Side-chain preferences of a minibinder against a bacterial nitroreductase

The target is a bacterial nitroreductase: MSATNSTPPSMHEWQQQHLQRYLRSGGTDGHFFDFGPINDEGYQPICLIKHVGRKTGRTLVVPLIYGMVEGEIAIVASKGGSPTHPAWYLNIAAASEVEVQVATQAFRATWREPVDAERQRIWGQMVAIYPPYADYQESTDRLIPLVLMKPVAAISVFEEADLDR

The starting binder is a 77-residue minibinder: MREKELKKIIKVTIAVLKFIDPPSQIELFGFGVYYFFLNLGFDDKDFNKLLKVADKKLGEKVKLILEKAAEKVKERQ

Folding the sequences together gives this model.
């Protein structure tokens, strides 16, 4: 179900609140999120991805755990081990560029999907940062994609107005 | 301040940093780390603990870049 349900606290509600802090502060708050209460993993670094819904044309912003690998920013299309890819991955794949914010700096970026040995090497790095990725991979038959983003230009940090979907 | 929480933050910070190569990306990450320290009420003595671990595990160049990132954030304060 989407985050639009008015149910008791869920991953969508706390995720929305975290995203709001990140946006309202211009990235001085929210760069780390504490997963300790959820899965005992503690703080993880979070980037924001701004992208366009491939079906709706609406601007979407999603917070994601990230790593940095040889000049590129890595994110993982795990969707918690779901059998289907997350919408943000499909949206990025339909576009030539993506916008990414790391803390107080944001970039227009190109993207690519590493494959084979490169994918496996970077996957290992992402599992070292956030071990649950390994469990997610075991819970699904799809090979969880990685996305590498290469900054090409600095842009203004994202704003709360960007949440309009 | 909260020593157990500081240890956890240092651990994840080092885990991310060990895969970063370009100085500009180390600095970018460092901005985010220093702001995080400020938001949690940690001070420069606490940040120096991170710098010492970064020096020992990752080398002097990484420590110096993080130190410079913290100084740049202070200049904007």
């Amino acid at each position: 179900m989407s985050a639009t349900n008015s149910t008791p606290p869920s991953m969508h509600e706390w995720q929305q609140q975290h995203l709001q802090r990140y946006l309202r502060s211009g990235g001085t708050d929210g760069h780390f999120f504490d997963f300790g209460p959820i899965n005992d993993e503690g703080y993880q670094p979070i980037c924001l991805i701004k992208h366009v819904g491939r079906k709706t044309g609406r601007t979407l912003v999603v917070p994601l755990i990230y790593g940095m690998v040889e000049g590129e920013i890595a994110i993982v299309a795990s969707k918690g081990g779901s059998p289907t890819h997350p919408a943000w991955y499909l949206n990025i794949a339909a576009a030539s560029e993506v916008e990414v914010q790391v803390a107080t700096q944001a970039f227009r970026a190109t993207w690519r999907e590493p494959v084979d040995a490169e994918r496996q090497r970077i996957w290992g790095q992402m599992v070292a940062i956030y071990p649950p990725y390994a469990d997610y991979q075991e819970s699904t038959d799809r090979l969880i994609p990685l996305v590498l983003m290469k900054p090409v230009a600095a842009i203004s940090v994202f704003e709360e107005a960007d949440l309009d979907r | 301040m909260r020593e157990k929480e500081l240890k956890k933050i240092i651990k994840v910070t080092i885990a991310v940093l060990k895969f970063i190569d370009p100085p500009s990306q180390i600095e970018l990450f460092g901005f985010g780390v220093y702001y995080f320290f400020l938001n949690l009420g940690f001070d420069d003595k606490d940040f120096n603990k991170l710098l010492k671990v970064a020096d020992k595990k990752l080398g002097e160049k990484v420590k110096l870049i993080l130190e410079k990132a913290a100084e740049k954030v202070k200049e904007r304060q």

The binder meets the target with two helices and the loop between them. Helix 1 runs past target Tyr43, Gln44 and Pro45 toward a target helix bearing Gln125, Ala128 and Ile129. The loop lies by target Met68 and Gly71, and helix 2 covers target Thr28, His31, Phe32 and a patch around Val102 and Gln105. Every structure and binding effect described here is computed, not measured. Each mutant is compared with the parent sequence, meaning the best design up to that point.

We begin with F19E in helix 1, where binder Phe19 rests against target Gln125 and Ala128. The calculation disfavors this mutant. Glu19 still reaches Gln125 but loses Ala128, probably because a charged carboxylate is a poor substitute for a broad nonpolar ring against this helix. Phe19 stays.

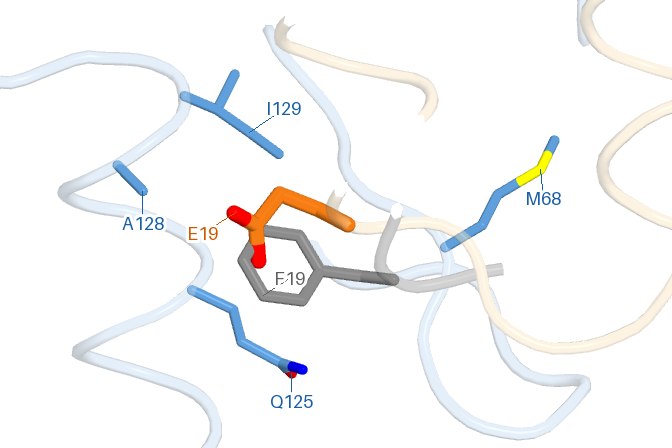
F19E near target Gln125, Ala128 and Ile129, with the old side chain gray, the new one orange and target residues blue. These views use one predicted model apiece and draw its polar contacts as dashes; a bond that most other predictions lack is treated as absent in the text.

N39D alters a helix 2 residue that hydrogen-bonds to the backbone of target Thr28. It is strongly disfavored. Asp39 loses the bond and sits near the like charge of target Asp29, while binder Val12 and Phe19 lose some packing. Asparagine and aspartate are almost the same shape, so the likely causes are repulsion and the missing amide donor.

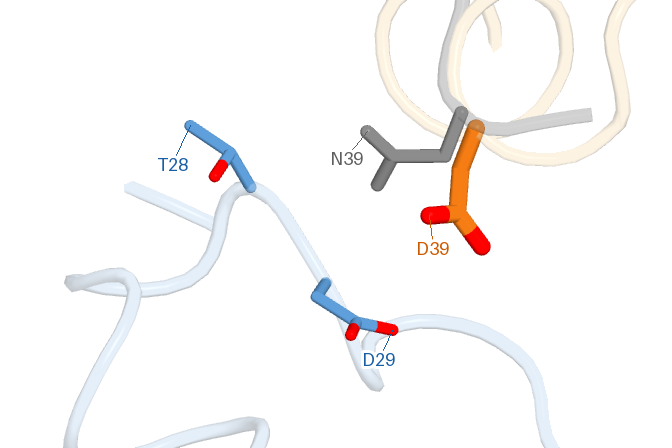
N39D beside target Thr28 and Asp29.

In V16H, the residue replaced is a helix 1 valine lying on target Pro45 and Ile129. The calculation strongly favors the change, and this mutant becomes the parent sequence. His16 keeps both contacts and adds a hydrogen bond to target Gln44, and binder Phe29 now touches Pro45 too. The gain could come from the polar bond, from a ring filling the space better, or from both.

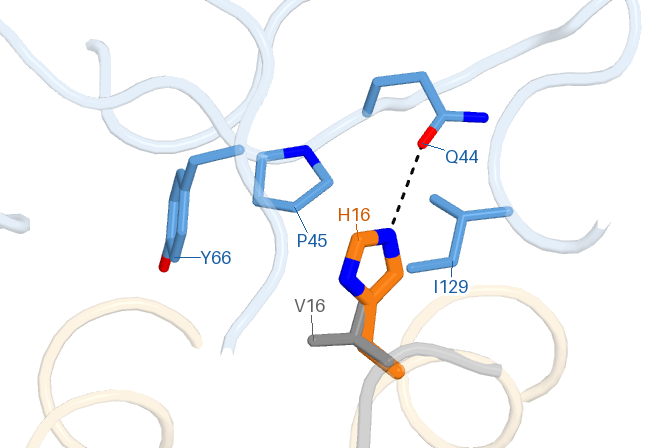
V16H among target Gln44, Pro45, Tyr66 and Ile129.

H16L exchanges that histidine, with its contacts to target Gln44, Pro45 and Ile129, for leucine. This mutant is strongly disfavored. The binder adopts a different pose, with Leu16 against target His31 and Val102. Hydrophobicity alone apparently does not satisfy this position, and His16 is retained.

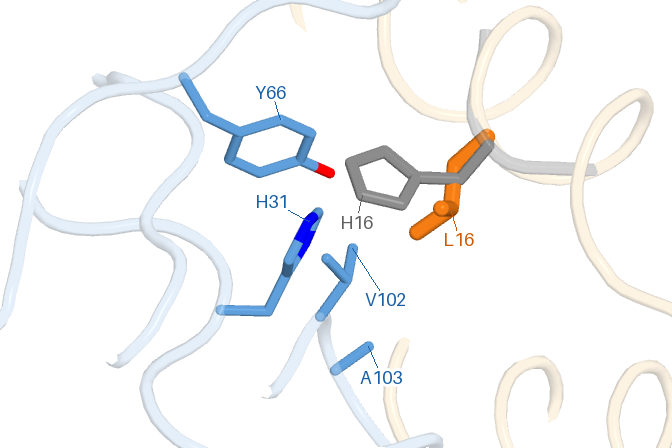
H16L with target His31, Tyr66 and Val102, the parent binder overlaid on the mutant's pose.

Next door in helix 1, A15N replaces an alanine that has no stable contact with the target. The calculation is indifferent, so the parent sequence keeps Ala15. Asn15 does form a hydrogen bond to the backbone of target Ala128, but that may only repay the cost of taking the amide out of water.

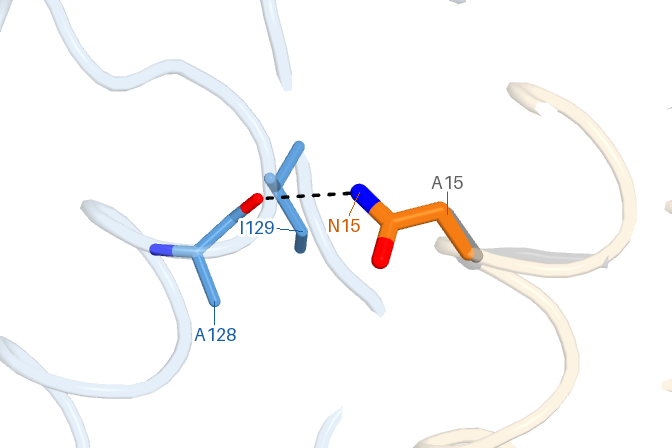
A15N next to target Ala128 and Ile129.

F29L, Y35D and F36W change helix 2 together. In the parent sequence, Phe29 touches target His31, Pro45 and Tyr66, Tyr35 touches Thr28 and Thr104, and Phe36 touches Phe32 and Tyr43. The combination is strongly disfavored. Leu29 only grazes the target, Asp35 loses Thr104, and Trp36 keeps its partners, while binder Ile9 leaves Tyr43. Reduced aromatic packing is a plausible cause, though no single mutation can be blamed.

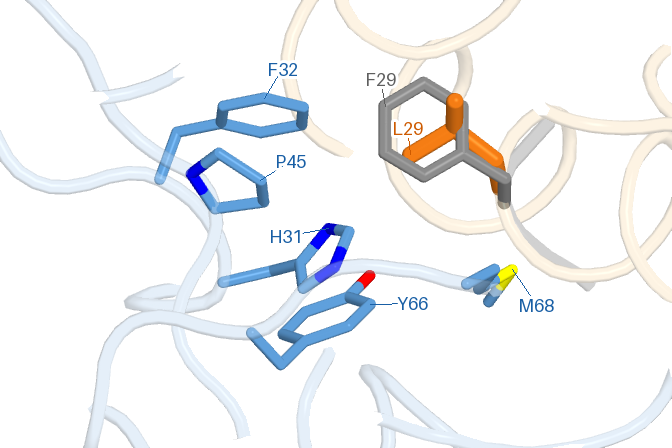
F29L among target His31, Phe32, Pro45 and Tyr66.

Near the start of helix 1, E5Y replaces a glutamate that both lies against target Tyr43 and hydrogen-bonds to it. The mutation is disfavored by the calculation. Tyr5 finds no lasting contact, which suggests that a carboxylate accepting a hydrogen bond serves Tyr43 better from here than another ring does.

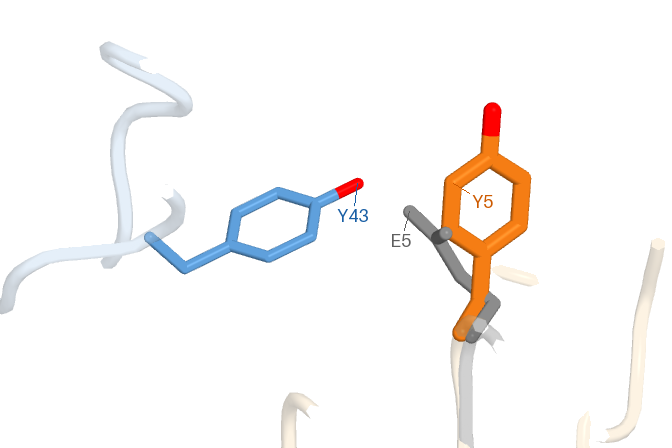
E5Y with target Tyr43.

Another mutant combines F19W, I20F and N39Y. In this parent, Phe19 contacts target Gln125 and Ile129, loop residue Ile20 contacts Met68, and Asn39 bonds to the Thr28 backbone. The calculation strongly disfavors the set. Trp19 and Phe20 keep the same partners, but Tyr39 lies against target Asp29 without the bond. Binder Leu28 also loses Met68, while Lys8 gains target Tyr43. Losing the Thr28 bond echoes N39D and may contribute, although its effect is not isolated here.

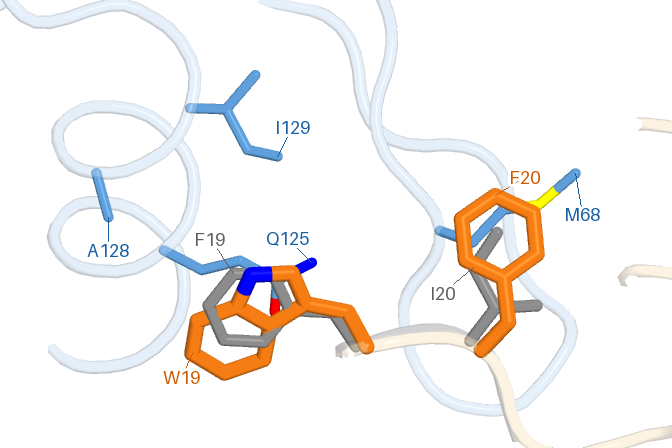
F19W and I20F with target Met68, Gln125, Ala128 and Ile129.

P22N changes a loop proline that sits against target Gly71. This mutant is favored and becomes the parent sequence. Asn22 keeps the Gly71 contact, binder Gln25 gains a hydrogen bond to the backbone of target Glu72, and binder Lys8 reaches target Tyr43. Proline restricts the backbone, so removing it may let the loop and the start of helix 2 settle more comfortably.

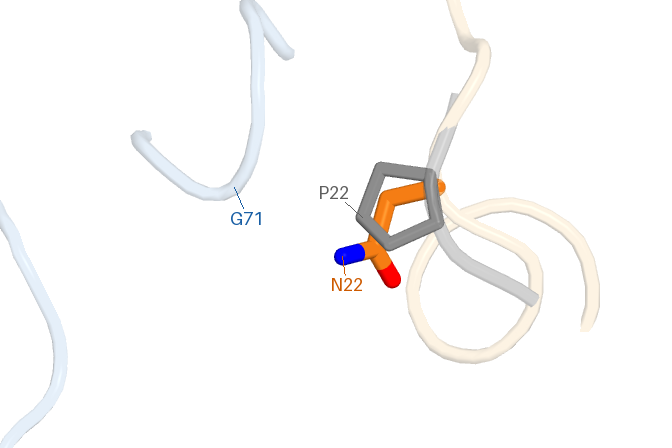
P22N beside target Gly71.

Now consider M1S, A15N and F31Q together. Neither the terminal Met1 nor Ala15 holds a target contact, and Phe31 in helix 2 only brushes target Thr104 and Gln105. The calculation favors the mutant, and all three mutations are carried forward. Ser1 stays out of contact, Asn15 bonds to the target Ala128 backbone, Gln31 bonds to Gln105, and the backbone of binder Gly32 bonds to target His31. Trading a poorly packed ring for an amide partner is an appealing explanation, since A15N alone was neutral earlier, but F31Q is not tested by itself.

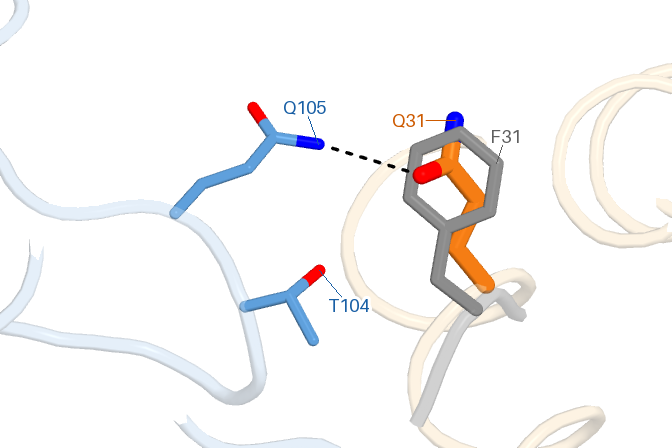
F31Q with target Thr104 and Gln105.

I20F, on its own this time, enlarges the loop residue resting on target Met68. It is neither favored nor disfavored, and Ile20 stays. Phe20 still covers Met68, and binder Phe29 gains target Tyr66. However, binder Asn22, Gln25 and Leu28 lose their respective contacts with target Gly71, Glu72 and Met68. The gains and losses may roughly cancel.

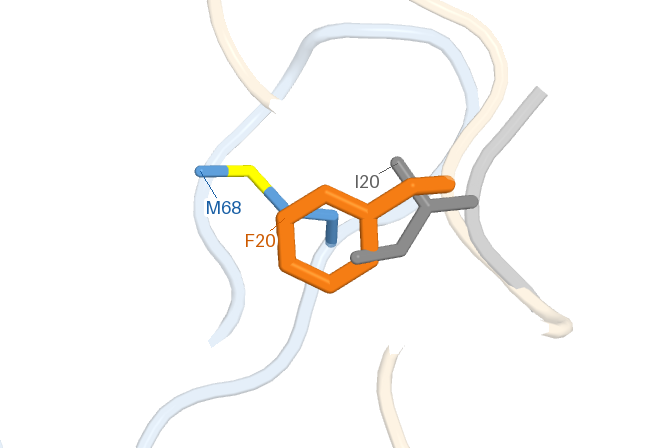
I20F against target Met68.

H16V returns the starting valine to the current parent sequence, in place of the histidine on target Gln44, Pro45 and Ile129. The calculation strongly disfavors it. Val16 now touches target Val102 instead, binder Phe29 loses Pro45, and binder Gly32 loses its bond to target His31. As with leucine, a branched aliphatic side chain seems to seat helix 1 less well.

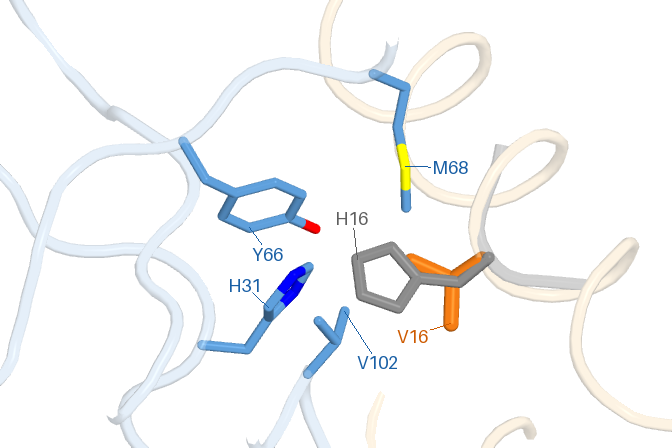
H16V with target His31, Tyr66, Met68 and Val102, the parent binder overlaid on the mutant's pose.

H16F puts phenylalanine at the same site, where histidine bonds to target Gln44 and lies on Pro45 and Ile129. The calculation has no clear preference, so His16 remains. Phe16 lacks the Gln44 bond, and the bond from binder Gly32 also goes, but the ring keeps Pro45 and Ile129 and adds target Tyr66, Gly67 and Met68. Across the four residues tried, a flat aromatic ring appears to be what matters, with wider packing able to stand in for hydrogen bonding.

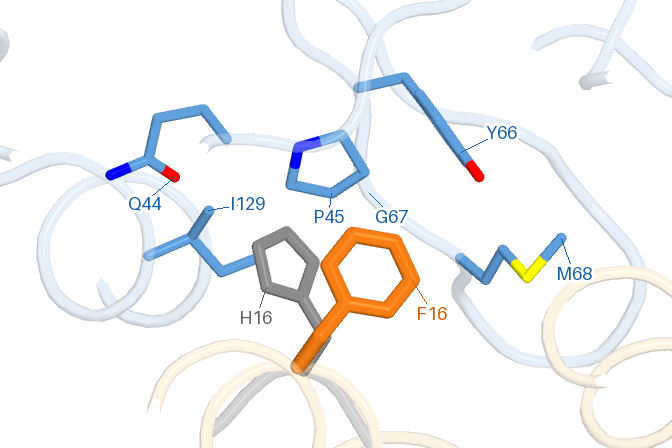
H16F among target Gln44, Pro45, Tyr66, Met68 and Ile129.

F19R, Y35W and F36I involve both helices. Binder Phe19 lies on target Gln125, Ala128 and Ile129, Tyr35 on Thr28 and Thr104, and Phe36 on Phe32 and Tyr43. This mutant is strongly disfavored. The calculation cannot place it reliably on the target, so there are no new contacts to interpret. Disturbing several aromatic contacts at once may be too much, but their shares are unknown.

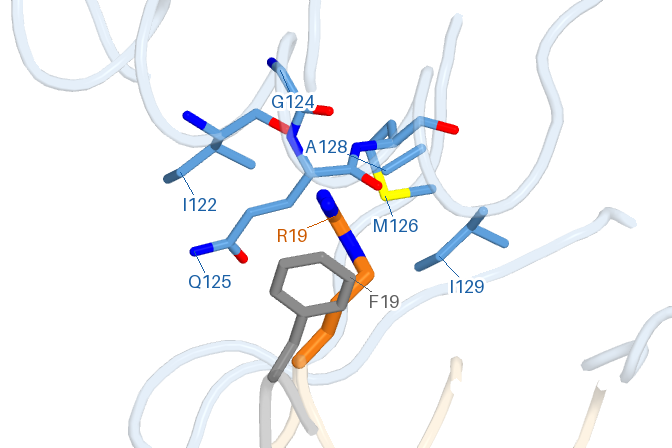
F19R near target Gln125, Ala128 and Ile129, the mutant overlaid on the parent's pose.

Take I20F, Q25D and F36W as a group. Binder Ile20 touches target Met68, and Phe36 touches Phe32 and Tyr43. Gln25, early in helix 2, lies against target Met68 and Gly71 and bonds to the backbones of Gly71 and Glu72. The calculation disfavors this mutant. Phe20 and Trp36 keep their partners, while Asp25 retains Met68 and the Gly71 bond but loses Glu72. Binder Ile9, Asn15 and Asn22 also lose contacts. With I20F neutral alone, suspicion falls on the shorter, charged Asp25, the bulkier Trp36, or the combination.

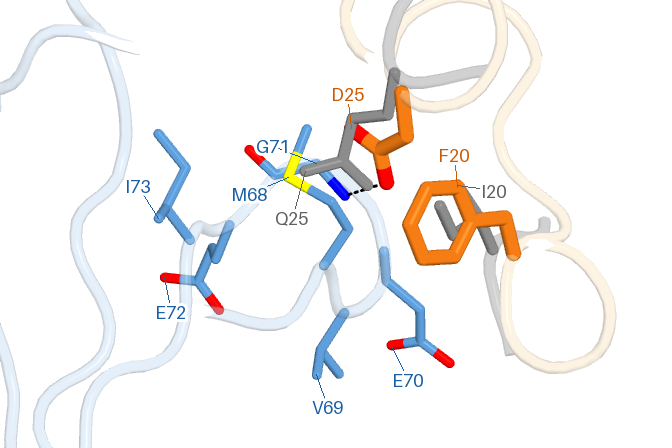
Q25D and I20F with target Met68, Gly71 and Glu72.

N22L makes the loop residue beside target Gly71 nonpolar. The calculation rates it about level with the parent sequence, which keeps Asn22. Leu22 still touches Gly71, and binder Asp21 gains a bond to the target Glu70 backbone, while binder Gln25, Leu28 and Phe29 lose target Glu72, Met68 and Phe32, respectively. Since leucine does as well as asparagine, the earlier gain here probably owes more to removing proline than to the amide or the Glu72 bond.

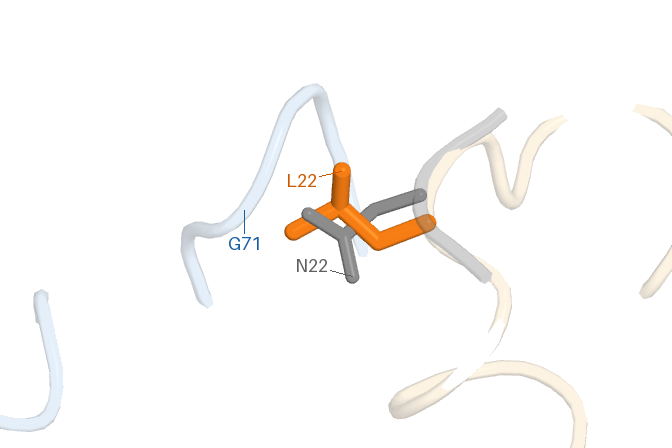
N22L beside target Gly71.

The best design overall carries M1S, A15N, V16H, P22N and F31Q. It is strongly favored over the start, and its interface is predicted with confidence.

Its sequence is: SREKELKKIIKVTINHLKFIDNPSQIELFGQGVYYFFLNLGFDDKDFNKLLKVADKKLGEKVKLILEKAAEKVKERQ

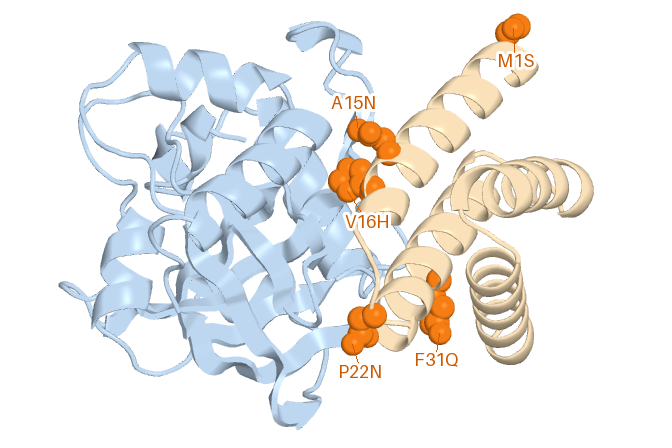
The final complex, with the target pale blue, the binder pale orange and side chains that differ from the start as orange spheres.

Against this target, the predictions most clearly favor an aromatic ring at binder position 16, either histidine or phenylalanine, over target Pro45 and Ile129. They also favor phenylalanine at 19 against the target helix, glutamate at 5 to bond with target Tyr43, and asparagine at 39 for the target Thr28 backbone. Support for binder Gln25, Phe29, Gln31, Tyr35 and Phe36 comes only from combined mutations, but it points to amides facing the target Gly71 backbone and Gln105, and rings covering the surface around target Thr28, Phe32 and Tyr43.

The binder loop is more tolerant in the predictions, accepting isoleucine or phenylalanine at 20 and asparagine or leucine at 22. For better predicted binding, avoid valine or leucine at 16, tyrosine at 5, proline at 22, glutamate at 19, and a negative charge at 39, where target Asp29 lies close by.